Our target is a DICT sensory domain-containing protein from Haloferacales.

Its sequence is: MEPPIVRPSDPEDVGEAYRALLEVLDGTVFATLDRQQLQATSREFESRAWQVGRGTLRVGFQSLSAFEPQTEAYQRLGAETDLDIHVYGQPDWSPPTIPNVTYHRDTAGTLAPYWFMAFDGGTEESQRCALVAREHDDGYRGFWTYDPSLVGDILDTLEGA

The starting minibinder is: SRLLRLRNVDAVREEVEYDGKRVIIYTFRLRDLDTGEYYRFYVIFIYDDGKAYLDIELEPERR

The predicted pose of the binder on its target:
């Protein structure tokens, strides 16, 4: 029988201690992910970028055809904000011109395993957020993060692409 | 495969040079909130001659 390494001995202590620890350590959340969770988190990050209204948003849904259902929403996002939006994907579809959107064709397929979204927070580093998930079998393994340094490293890789 | 509920318990960021490449490694120690078992999650950035690569890997800890 293994001792409970991280379990407090008192349930009342556990409740507050766990919540406080999660909040202190919760700059990054890890999960095996399904597509619904990826879509929901992506919408939350899009909403954050919309509320900030400026900065750089970089998104990849693996292929450009996977972006097609989002074009109406991104038309509004680009037209109603000062965001600099970059959409990545394998070039299997010719996307429409959208305000403030630049498309990056992933011809080599190096980004194809990844669903990602990264926002630099505009002028507010506290608003930085990123989601990165690698496709594995019929699900994803990944994380989302509010840690400014990790988001910055993610953005640096995408900007160099 | 089930969805894992994982809590970050410890995190280390390291920057190293390997084979002439700049490599940044985030290593997270995660605890499964349902089972109490531990995992390591790696986020790896490799910078090679003006190109950048990202890789992620999740593995259970050995006993």
């Amino acid at each position: 029988m293994e001792p409970p390494i991280v379990r407090p001995s008192d349930p009342e202590d556990v409740g507050e201690a766990y919540r406080a620890l999660l909040e202190v350590l919760d700059g990054t959340v890890f999960a095996t992910l399904d597509r619904q969770q990826l879509q929901a988190t992506s919408r939350e990050f899009e909403s954050r970028a919309w509320q900030v209204g400026r900065g750089t948003l970089r998104v990849g849904f693996q292929s450009l055809s996977a972006f097609e259902p989002q074009t109406e929403a991104y038309q509004r996002l680009g037209a109603e904000t000062d965001l600099d939006i970059h959409v990545y994907g394998q070039p299997d579809w010719s996307p429409p011109t959208i305000p403030n959107v630049t498309y990056h064709r992933d011809t080599a397929g190096t980004l194809a395993p990844y669903w990602f979204m990264a926002f630099d927070g505009g002028t507010e580093e506290s608003q930085r957020c990123a989601l990165v998930a690698r496709e594995h079998d019929d699900g994803y393994r990944g994380f989302w993060t509010y840690d400014p340094s990790l988001v910055g490293d993610i953005l640096d890789t995408l900007e160099g692409a | 495969s089930r969805l894992l509920r994982l809590r970050n318990v410890d995190a280390v960021r390291e920057e190293v040079e390997y084979d002439g490449k700049r490599v940044i490694i985030y290593t997270f120690r995660l605890r499964d909130l349902d089972t109490g078992e531990y995992y390591r999650f790696y986020v790896i950035f490799i910078y090679d001659d003006g190109k950048a690569y990202l890789d992620i890997e999740l593995e259970p800890e050995r006993r």

Every structure and every effect on binding that we discuss comes from computation, not from an experiment.

## Trial 1: R7→Y/F41→Y

In the binder's first strand, R7 lies against the target's Y18. In the third, F41 covers the target's F30, G142 and F143. Should these mutations be adopted, the target is predicted to be held more weakly.

The binder shifts. Y7 meets the target's L25, Y41 keeps F30 and F143, and the binder's L3 and L6 lose contacts. A hydroxyl may sit poorly among those phenylalanines, though we cannot separate the two mutations. The starting design remains the running best.

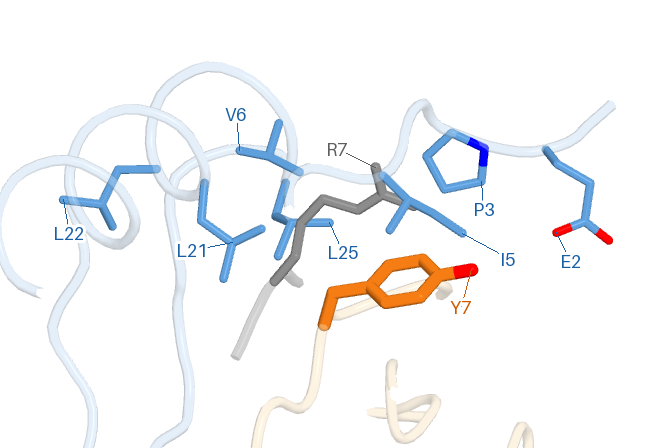
R7→Y near the target's L21, L22 and L25, with the old side chain in gray, the new one in orange and target residues in blue. Here and below, any dashes link polar atoms that lie close in one sampled model; some don't hold up in repeat predictions, and the text doesn't count them.

## Trial 2: F45→N/L54→I

The binder's F45, in strand three, rests on a target helix at L150, D153, I154 and T157. In strand four, L54 makes a backbone hydrogen bond to the target's Y114. Once these mutations are made, we expect a looser grip than the running best has.

The model cannot place this binder with confidence. Asparagine is small and polar, so it plausibly leaves the helix's greasy face poorly covered. We keep neither change.

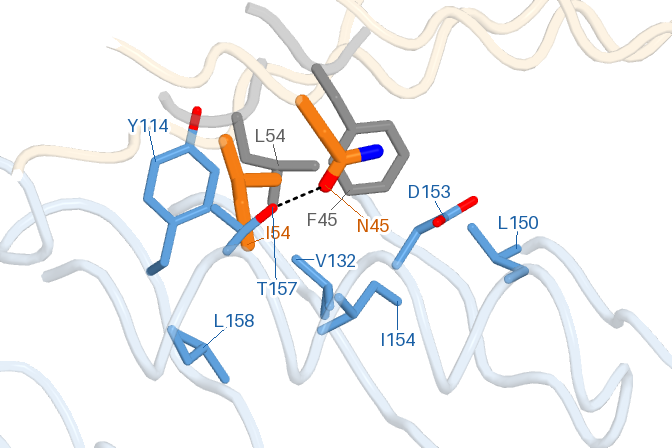
F45→N/L54→I with the target's Y114, L150, D153, I154 and T157.

## Trial 3: L4→Q/R7→F/G50→V/L58→R

The binder's L4 lies against the target's T32, with a backbone hydrogen bond to it, and R7 touches Y18. G50, in a loop, and L58, in strand four, only graze the target's G160 and R141. Applied to this binder, the set is predicted to be highly detrimental to binding.

No reliable complex emerges, so the cause is open. Valine may strain a loop that relies on glycine's flexibility, or the new arginine may repel the target's R141. We discard the set.

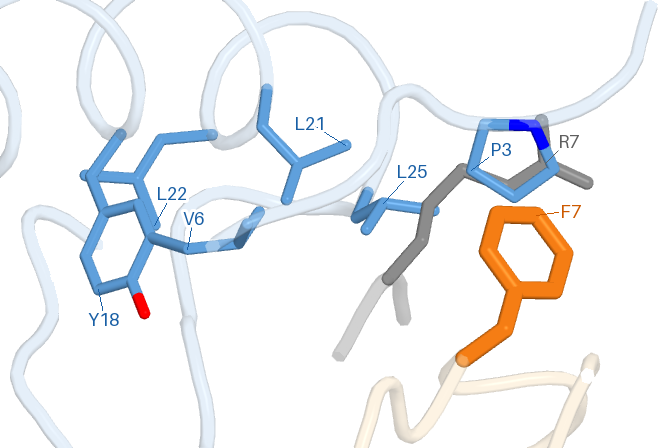
R7→F beside the target's Y18, L21, L22 and L25.

## Trial 4: F28→W/Y53→L

In the binder's second strand, F28 contacts the target's T28 and F30, while Y53, in the fourth, just brushes T157. For this pair, the prediction is looser binding.

The binder's placement is uncertain. Tryptophan may be too bulky here, but losing the tyrosine could also matter. The running best stands.

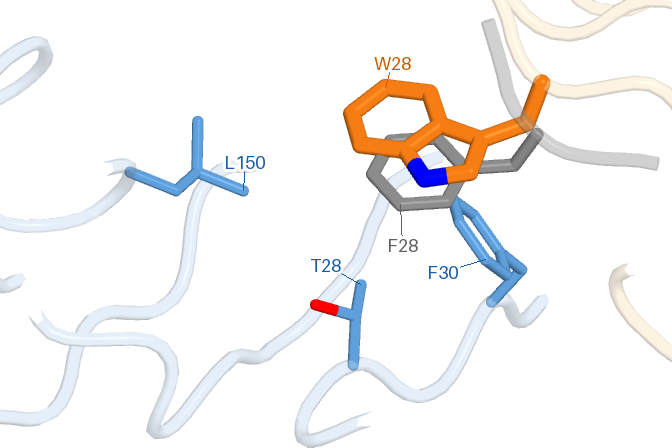
F28→W among the target's T28, F30 and L150.

## Trial 5: F45→L/L54→I

We return to the binder's F45, on the target's L150, D153, I154 and T157, and to L54, with its backbone bond to Y114. Should this pair be adopted, the target is expected to be held far more tightly.

The binder repositions. L45 retains D153, I154 and T157, and I54 meets the target's L111. The binder's I24, Y47 and K51 gain contacts with D153, G160 and A108, respectively. Trial 2 differs only at position 45, so leucine clearly outperforms asparagine there, probably by keeping the helix covered with a nonpolar group. How much I54 adds is unknown. This becomes the running best.

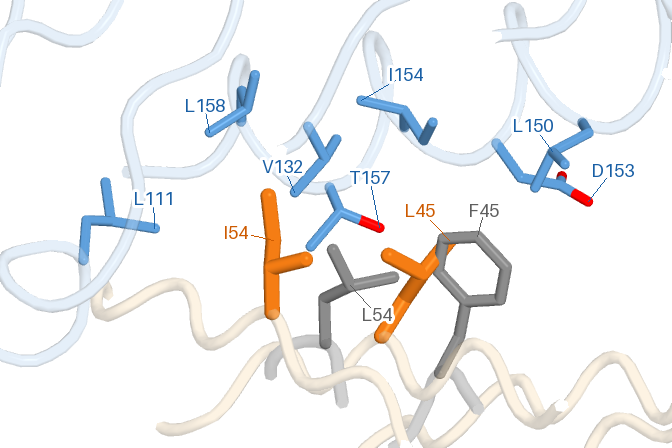
F45→L/L54→I with the target's L111, D153, I154 and T157.

## Trial 6: Y26→L/L45→M

From strand two, the binder's Y26 leans on the target's L150 and D153, and hydrogen-bonds to D153 and the backbone of S149 and L150. L45 sits on the same helix. Once both are replaced, the modelled grip is far looser than that of the running best.

The model offers no trustworthy arrangement. Leucine cannot reproduce the hydrogen bonds of a tyrosine hydroxyl, which is a likely cost, and methionine may fit differently too. We retain Y26 and L45.

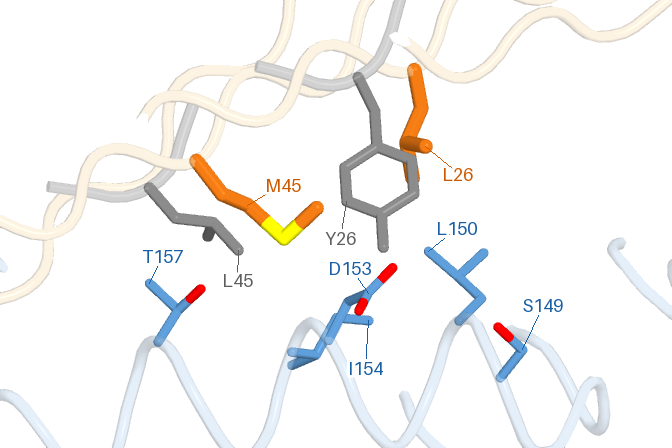
Y26→L/L45→M along the target's S149, L150, D153, I154 and T157.

## Trial 7: R22→W/F41→L/Y47→F/L58→I

The binder's F41 touches the target's F30 and F143, and Y47, in strand three, contacts G160 and hydrogen-bonds to its backbone. R22, in strand two, skims D156 and T157, and L58 skims R141. Together, these mutations are predicted to be very harmful to binding.

The binder moves. W22 finds no lasting partner, L41 and I58 touch the target's F30, and F47 hardly reaches T157. The G160 bond is gone, which may contribute, but no single mutation can be blamed. None is carried forward.

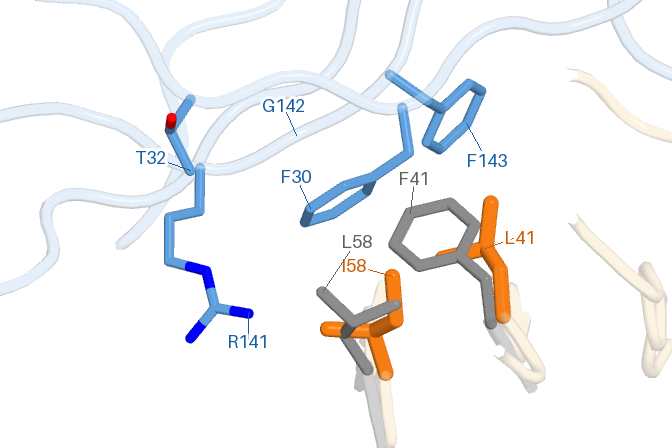
F41→L/L58→I near the target's F30, R141 and F143.

## Trial 8: S1→E/I54→V

The binder's S1 has no persistent partner, while I54 nestles against the target's L111. With this pair, the target is predicted to be bound much more loosely.

There is no dependable structure to inspect. Valine is one carbon shorter and may fall short of L111, though the added negative charge could also count. The running best is unchanged.

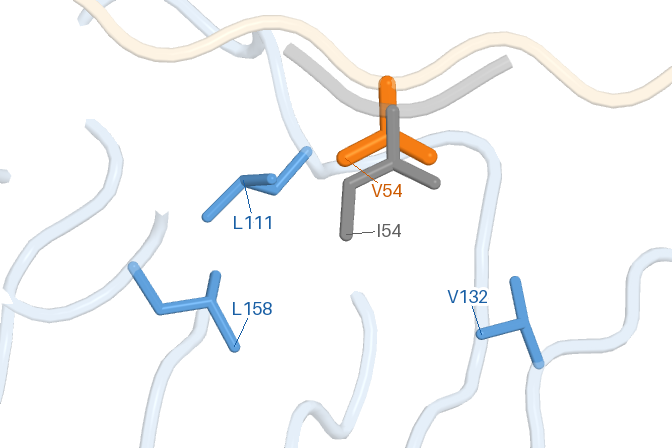
I54→V, laid onto the earlier design's pose, with the target's L111, V132 and L158.

## Trial 9: F41→L/K51→R

The binder's F41 spans the target's F30 and F143, and K51, in strand four, lies against A108. Should these mutations be adopted, the model has the target held more tightly.

L41 keeps F30, and R51 only brushes A108 and T110. The gains appear in the binder's first strand, where L4 and L6 form backbone hydrogen bonds with the target's T32 and F30, as neighboring strands do in a sheet. Perhaps the smaller residue at 41 lets these strands close up. Yet F41→L also appears in trial 7, so its surroundings matter. Both mutations enter the running best.

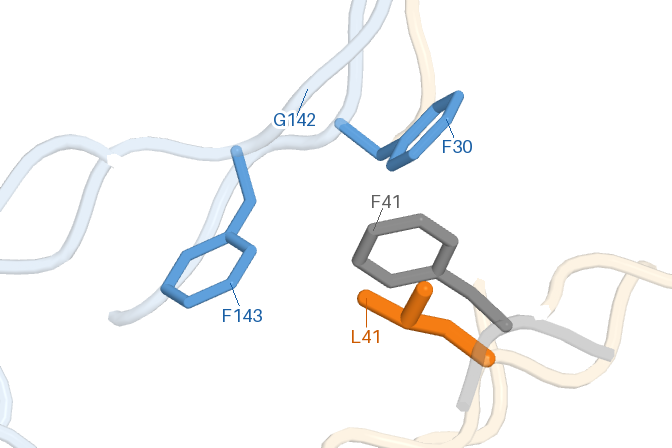
F41→L beside the target's F30, G142 and F143.

## Trial 10: R13→A/I24→S

Both binder residues meet the target's D153: R13, from strand one, through a salt bridge, and I24, from strand two, through packing. Once they are mutated, we expect a far looser grip than the running best has.

A13 makes no steady contact, S24 scarcely reaches D153, and the binder's Y26 loses a hydrogen bond to the target's S149. The likely problem is that the aspartate loses its charge partner and some of its cover together. We drop both mutations.

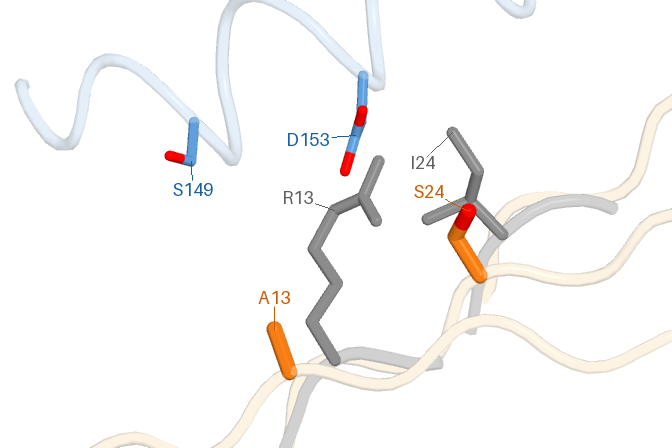
R13→A/I24→S facing the target's S149 and D153.

## Trial 11: N8→Y/L41→M

The binder's N8, in strand one, pairs backbone to backbone with the target's T28, and its side chain also bonds to that backbone. L41 rests on F30. On this binder, the pair is predicted to be strongly detrimental to binding.

Y8 merely grazes T28, and M41 touches F143 in place of F30. The binder's L4 also loses its packing against T32. A large ring probably cannot stand in for an amide at this strand edge, although methionine may share responsibility. Neither is kept.

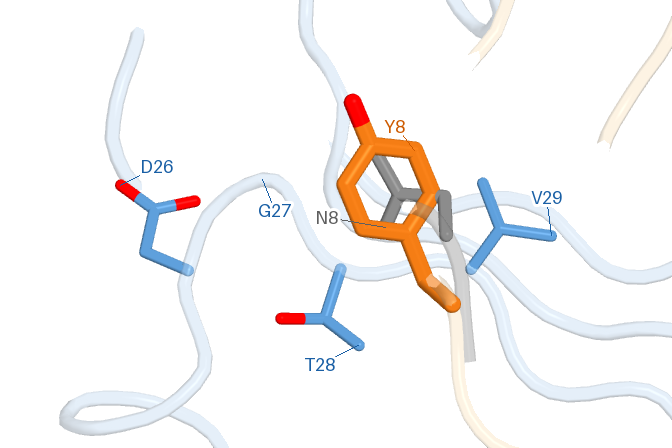
N8→Y next to the target's D26, G27, T28 and V29.

## Trial 12: R13→H/L45→V

The binder's R13 makes the salt bridge to the target's D153, and L45 covers D153, I154 and T157. As for these replacements, the computed binding is much looser.

The binder shifts, leaving H13 without a stable partner and V45 touching only D153. The binder's Y47 gains hydrogen bonds to D153 and D156, evidently too little compensation. Histidine is shorter than arginine and usually uncharged, and valine is shorter than leucine, so both may lack the reach. The running best stays.

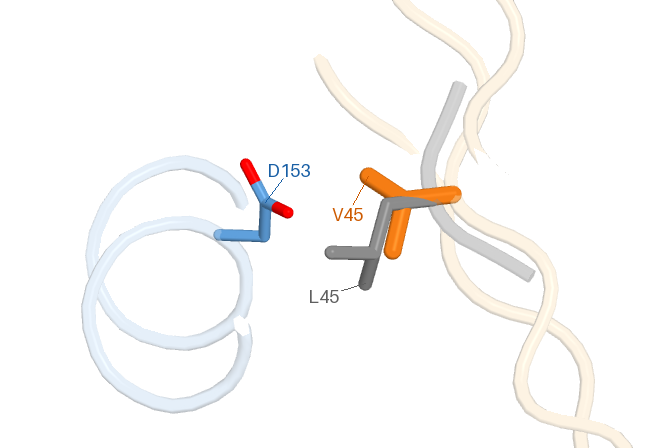
L45→V by the target's D153, with the old binder laid onto the new pose.

## Trial 13: N8→Q/F28→M/R40→Y/Y47→T

The binder's N8 bonds to the target's T28, F28 touches T28 and L150, and Y47 touches G160. R40, in strand three, has no steady partner. Should all four mutations be adopted, the target is predicted to be held more tightly.

Q8 preserves the old bonds and also hydrogen-bonds to T28's side chain. M28 keeps the same partners, Y40 stays clear, and T47 makes only glancing contact. Meanwhile the binder's R5 gains the target's A17 and L21, and R7 gains V24. The longer amide and flexible methionine may seat the first strand better, but the credit belongs to the set, which gives us a new running best.

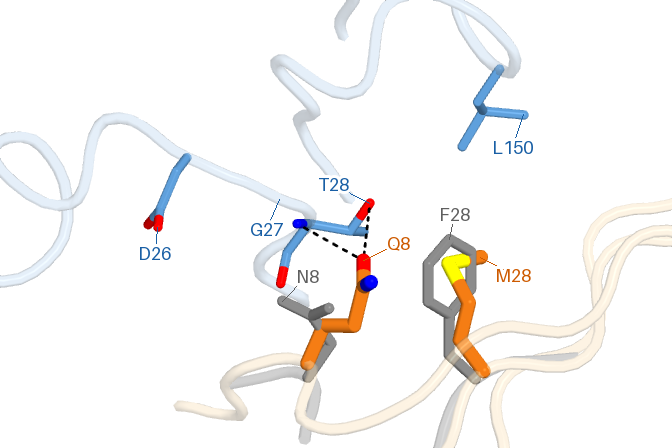
N8→Q/F28→M with the target's D26, G27, T28 and L150.

## Trial 14: L6→Y/I46→N

The binder's L6 pairs with the backbone of the target's F30 and leans against that residue, while I46, in strand three, skims T157. Once these mutations are made, the predicted grip is much looser than that of the running best.

Y6 now touches the target's T28, and N46 still skims T157. The binder's L4 loses its bonds and packing with T32, despite gains at T47 and R51. The bulkier ring may pry the paired strands apart, though N46 could also unsettle the fold. We reject both.

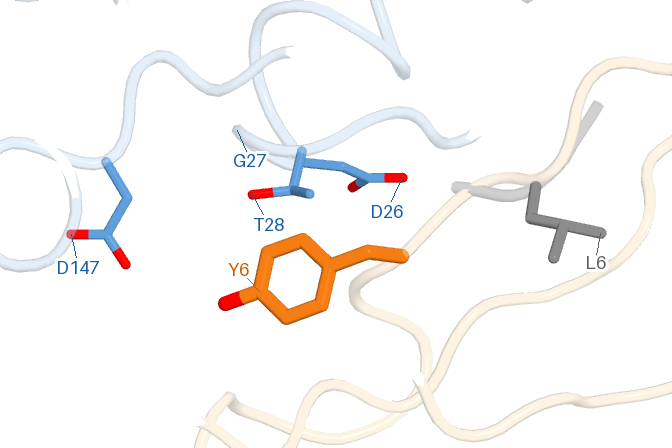
L6→Y near the target's D26, G27, T28 and D147, with the old binder laid onto the new pose.

## Trial 15: L3→A/L41→I

In the binder's opening loop, L3 lightly touches the target's T32. L41, in the current model, contacts both F30 and F143. Applied here, the pair is predicted to be roughly neutral for binding.

A3 still brushes T32, and I41 holds on to F30. Position 3 seems to contribute little, and isoleucine appears an adequate substitute at 41. With no clear gain, we keep the running best.

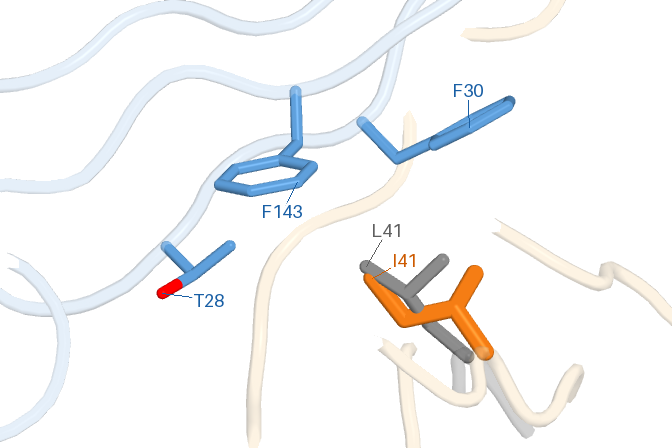
L41→I among the target's T28, F30 and F143.

## Trial 16: L6→F/L45→V

The binder's L6 pairs with the target's F30, and L45 lies across D153, I154 and T157. For this combination, the model predicts far looser binding.

F6 still touches F30 but lacks the backbone bond, and the binder's L4 loses its bonds to T32. V45 reaches only T157. Both patterns are familiar: an aromatic at 6 accompanies broken strand pairing, and valine at 45 covers less of the helix. Either could explain the result, and neither is retained.

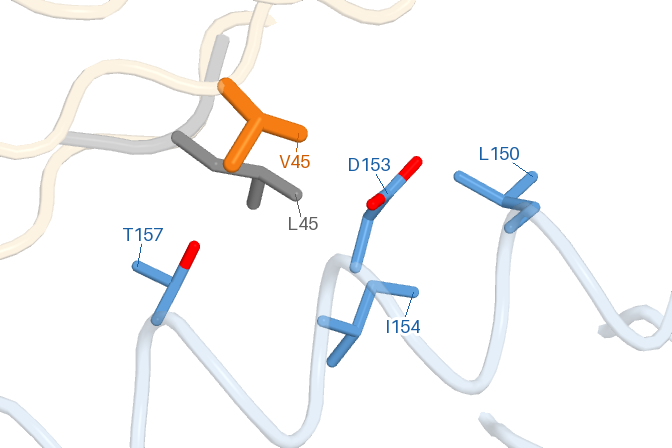
L45→V against the target's L150, D153, I154 and T157.

## Trial 17: S1→N/Q8→T/A52→W/D55→F

The binder's S1 grazes the target's D137, and Q8 bonds to T28. In strand four, A52 touches T157 and makes a backbone bond to T110, while D55 hydrogen-bonds to Y114. Should these mutations be adopted, we expect the target to be held far more weakly.

W52 spreads over the target's L111, Y114, F116, T157 and L158. But the binder shifts: N1 and T8 only brush T32 and T28, F55 finds no partner, and L4 loses its bonds to T32 as R2 picks one up. The new packing apparently cannot pay for the disturbed hydrogen bonds. The set is dropped.

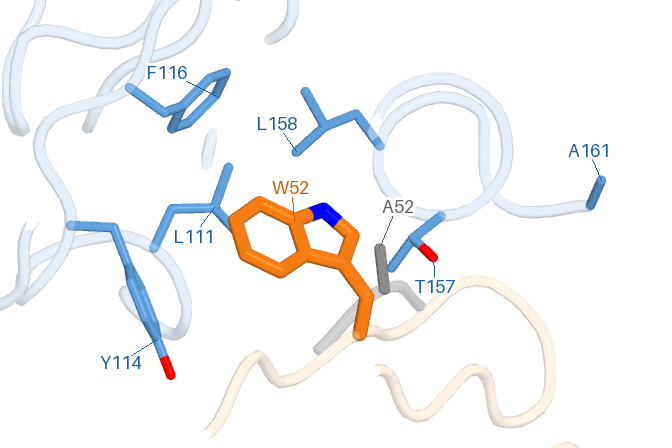
A52→W with the target's L111, Y114, F116, T157 and L158.

## Trial 18: Q8→L/L45→I/T47→Y/A52→V

The binder's Q8 bonds to the target's T28, and L45 covers D153, I154 and T157. T47 skims T157 and G160, and A52 meets T110 and T157. Once these mutations are made, the computed grip is far looser than that of the running best.

The model settles on no convincing complex. Leucine cannot make glutamine's side-chain hydrogen bonds, and the branched residues at 45 and 52 may fit the helix poorly, but these are guesses. We keep none of them.

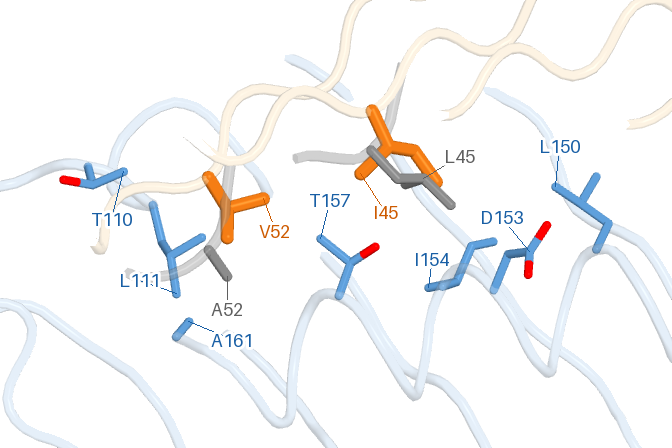
L45→I/A52→V near the target's T110, L111, D153, I154 and T157.

## What this target wants

The best design overall comes from trial 13 and carries N8→Q/F28→M/R40→Y/F41→L/F45→L/Y47→T/K51→R/L54→I. It is predicted to bind far better than the start, with a confidently modelled interface.

Its sequence is: SRLLRLRQVDAVREEVEYDGKRVIIYTMRLRDLDTGEYYYLYVILITDDGRAYIDIELEPERR

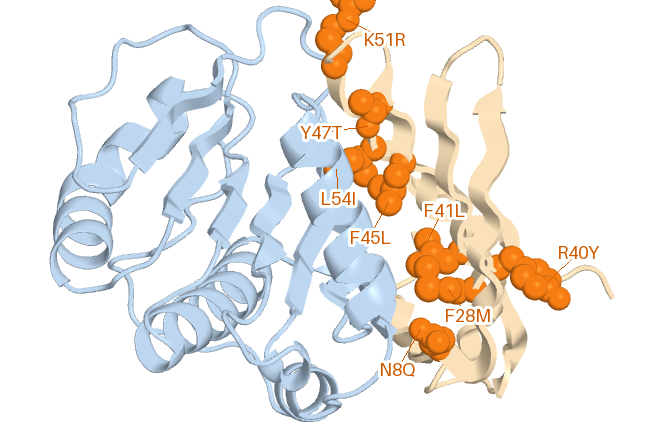
The whole final complex, with the target in pale blue, the binder in pale orange and side chains that differ from the start as orange spheres.

Because mutations always come in groups, our advice for each position is an inference. The predictions favor, first, a paired strand edge, with binder positions 4, 6 and 8 bonded to the target's T32, F30 and T28. Leucines suit 4 and 6, and an amide suits 8. Alongside them, the binder's R5 and R7 reach the target's A17, L21, V24 and D26.

Second, they favor medium-sized nonpolar side chains over the target's hydrophobic surface: methionine at binder position 28 against T28 and L150, leucine or isoleucine at 41 against F30, leucine at 45 on the helix, and isoleucine at 54 against L111. The binder's L30, V43, I56 and L58 complete the cover of F30 and F143.

Third, they favor polar partners for the target's exposed groups. D153 takes a salt bridge from the binder's R13 and a hydrogen bond from Y26, with I24 packed beside it, and the target's Y114 bonds to the binder's D55.

The predictions argue against aromatic rings at binder positions 6 and 8, shorter or polar residues at 45, stripping D153 of its partners, and adding bulk at the expense of the strand pairing.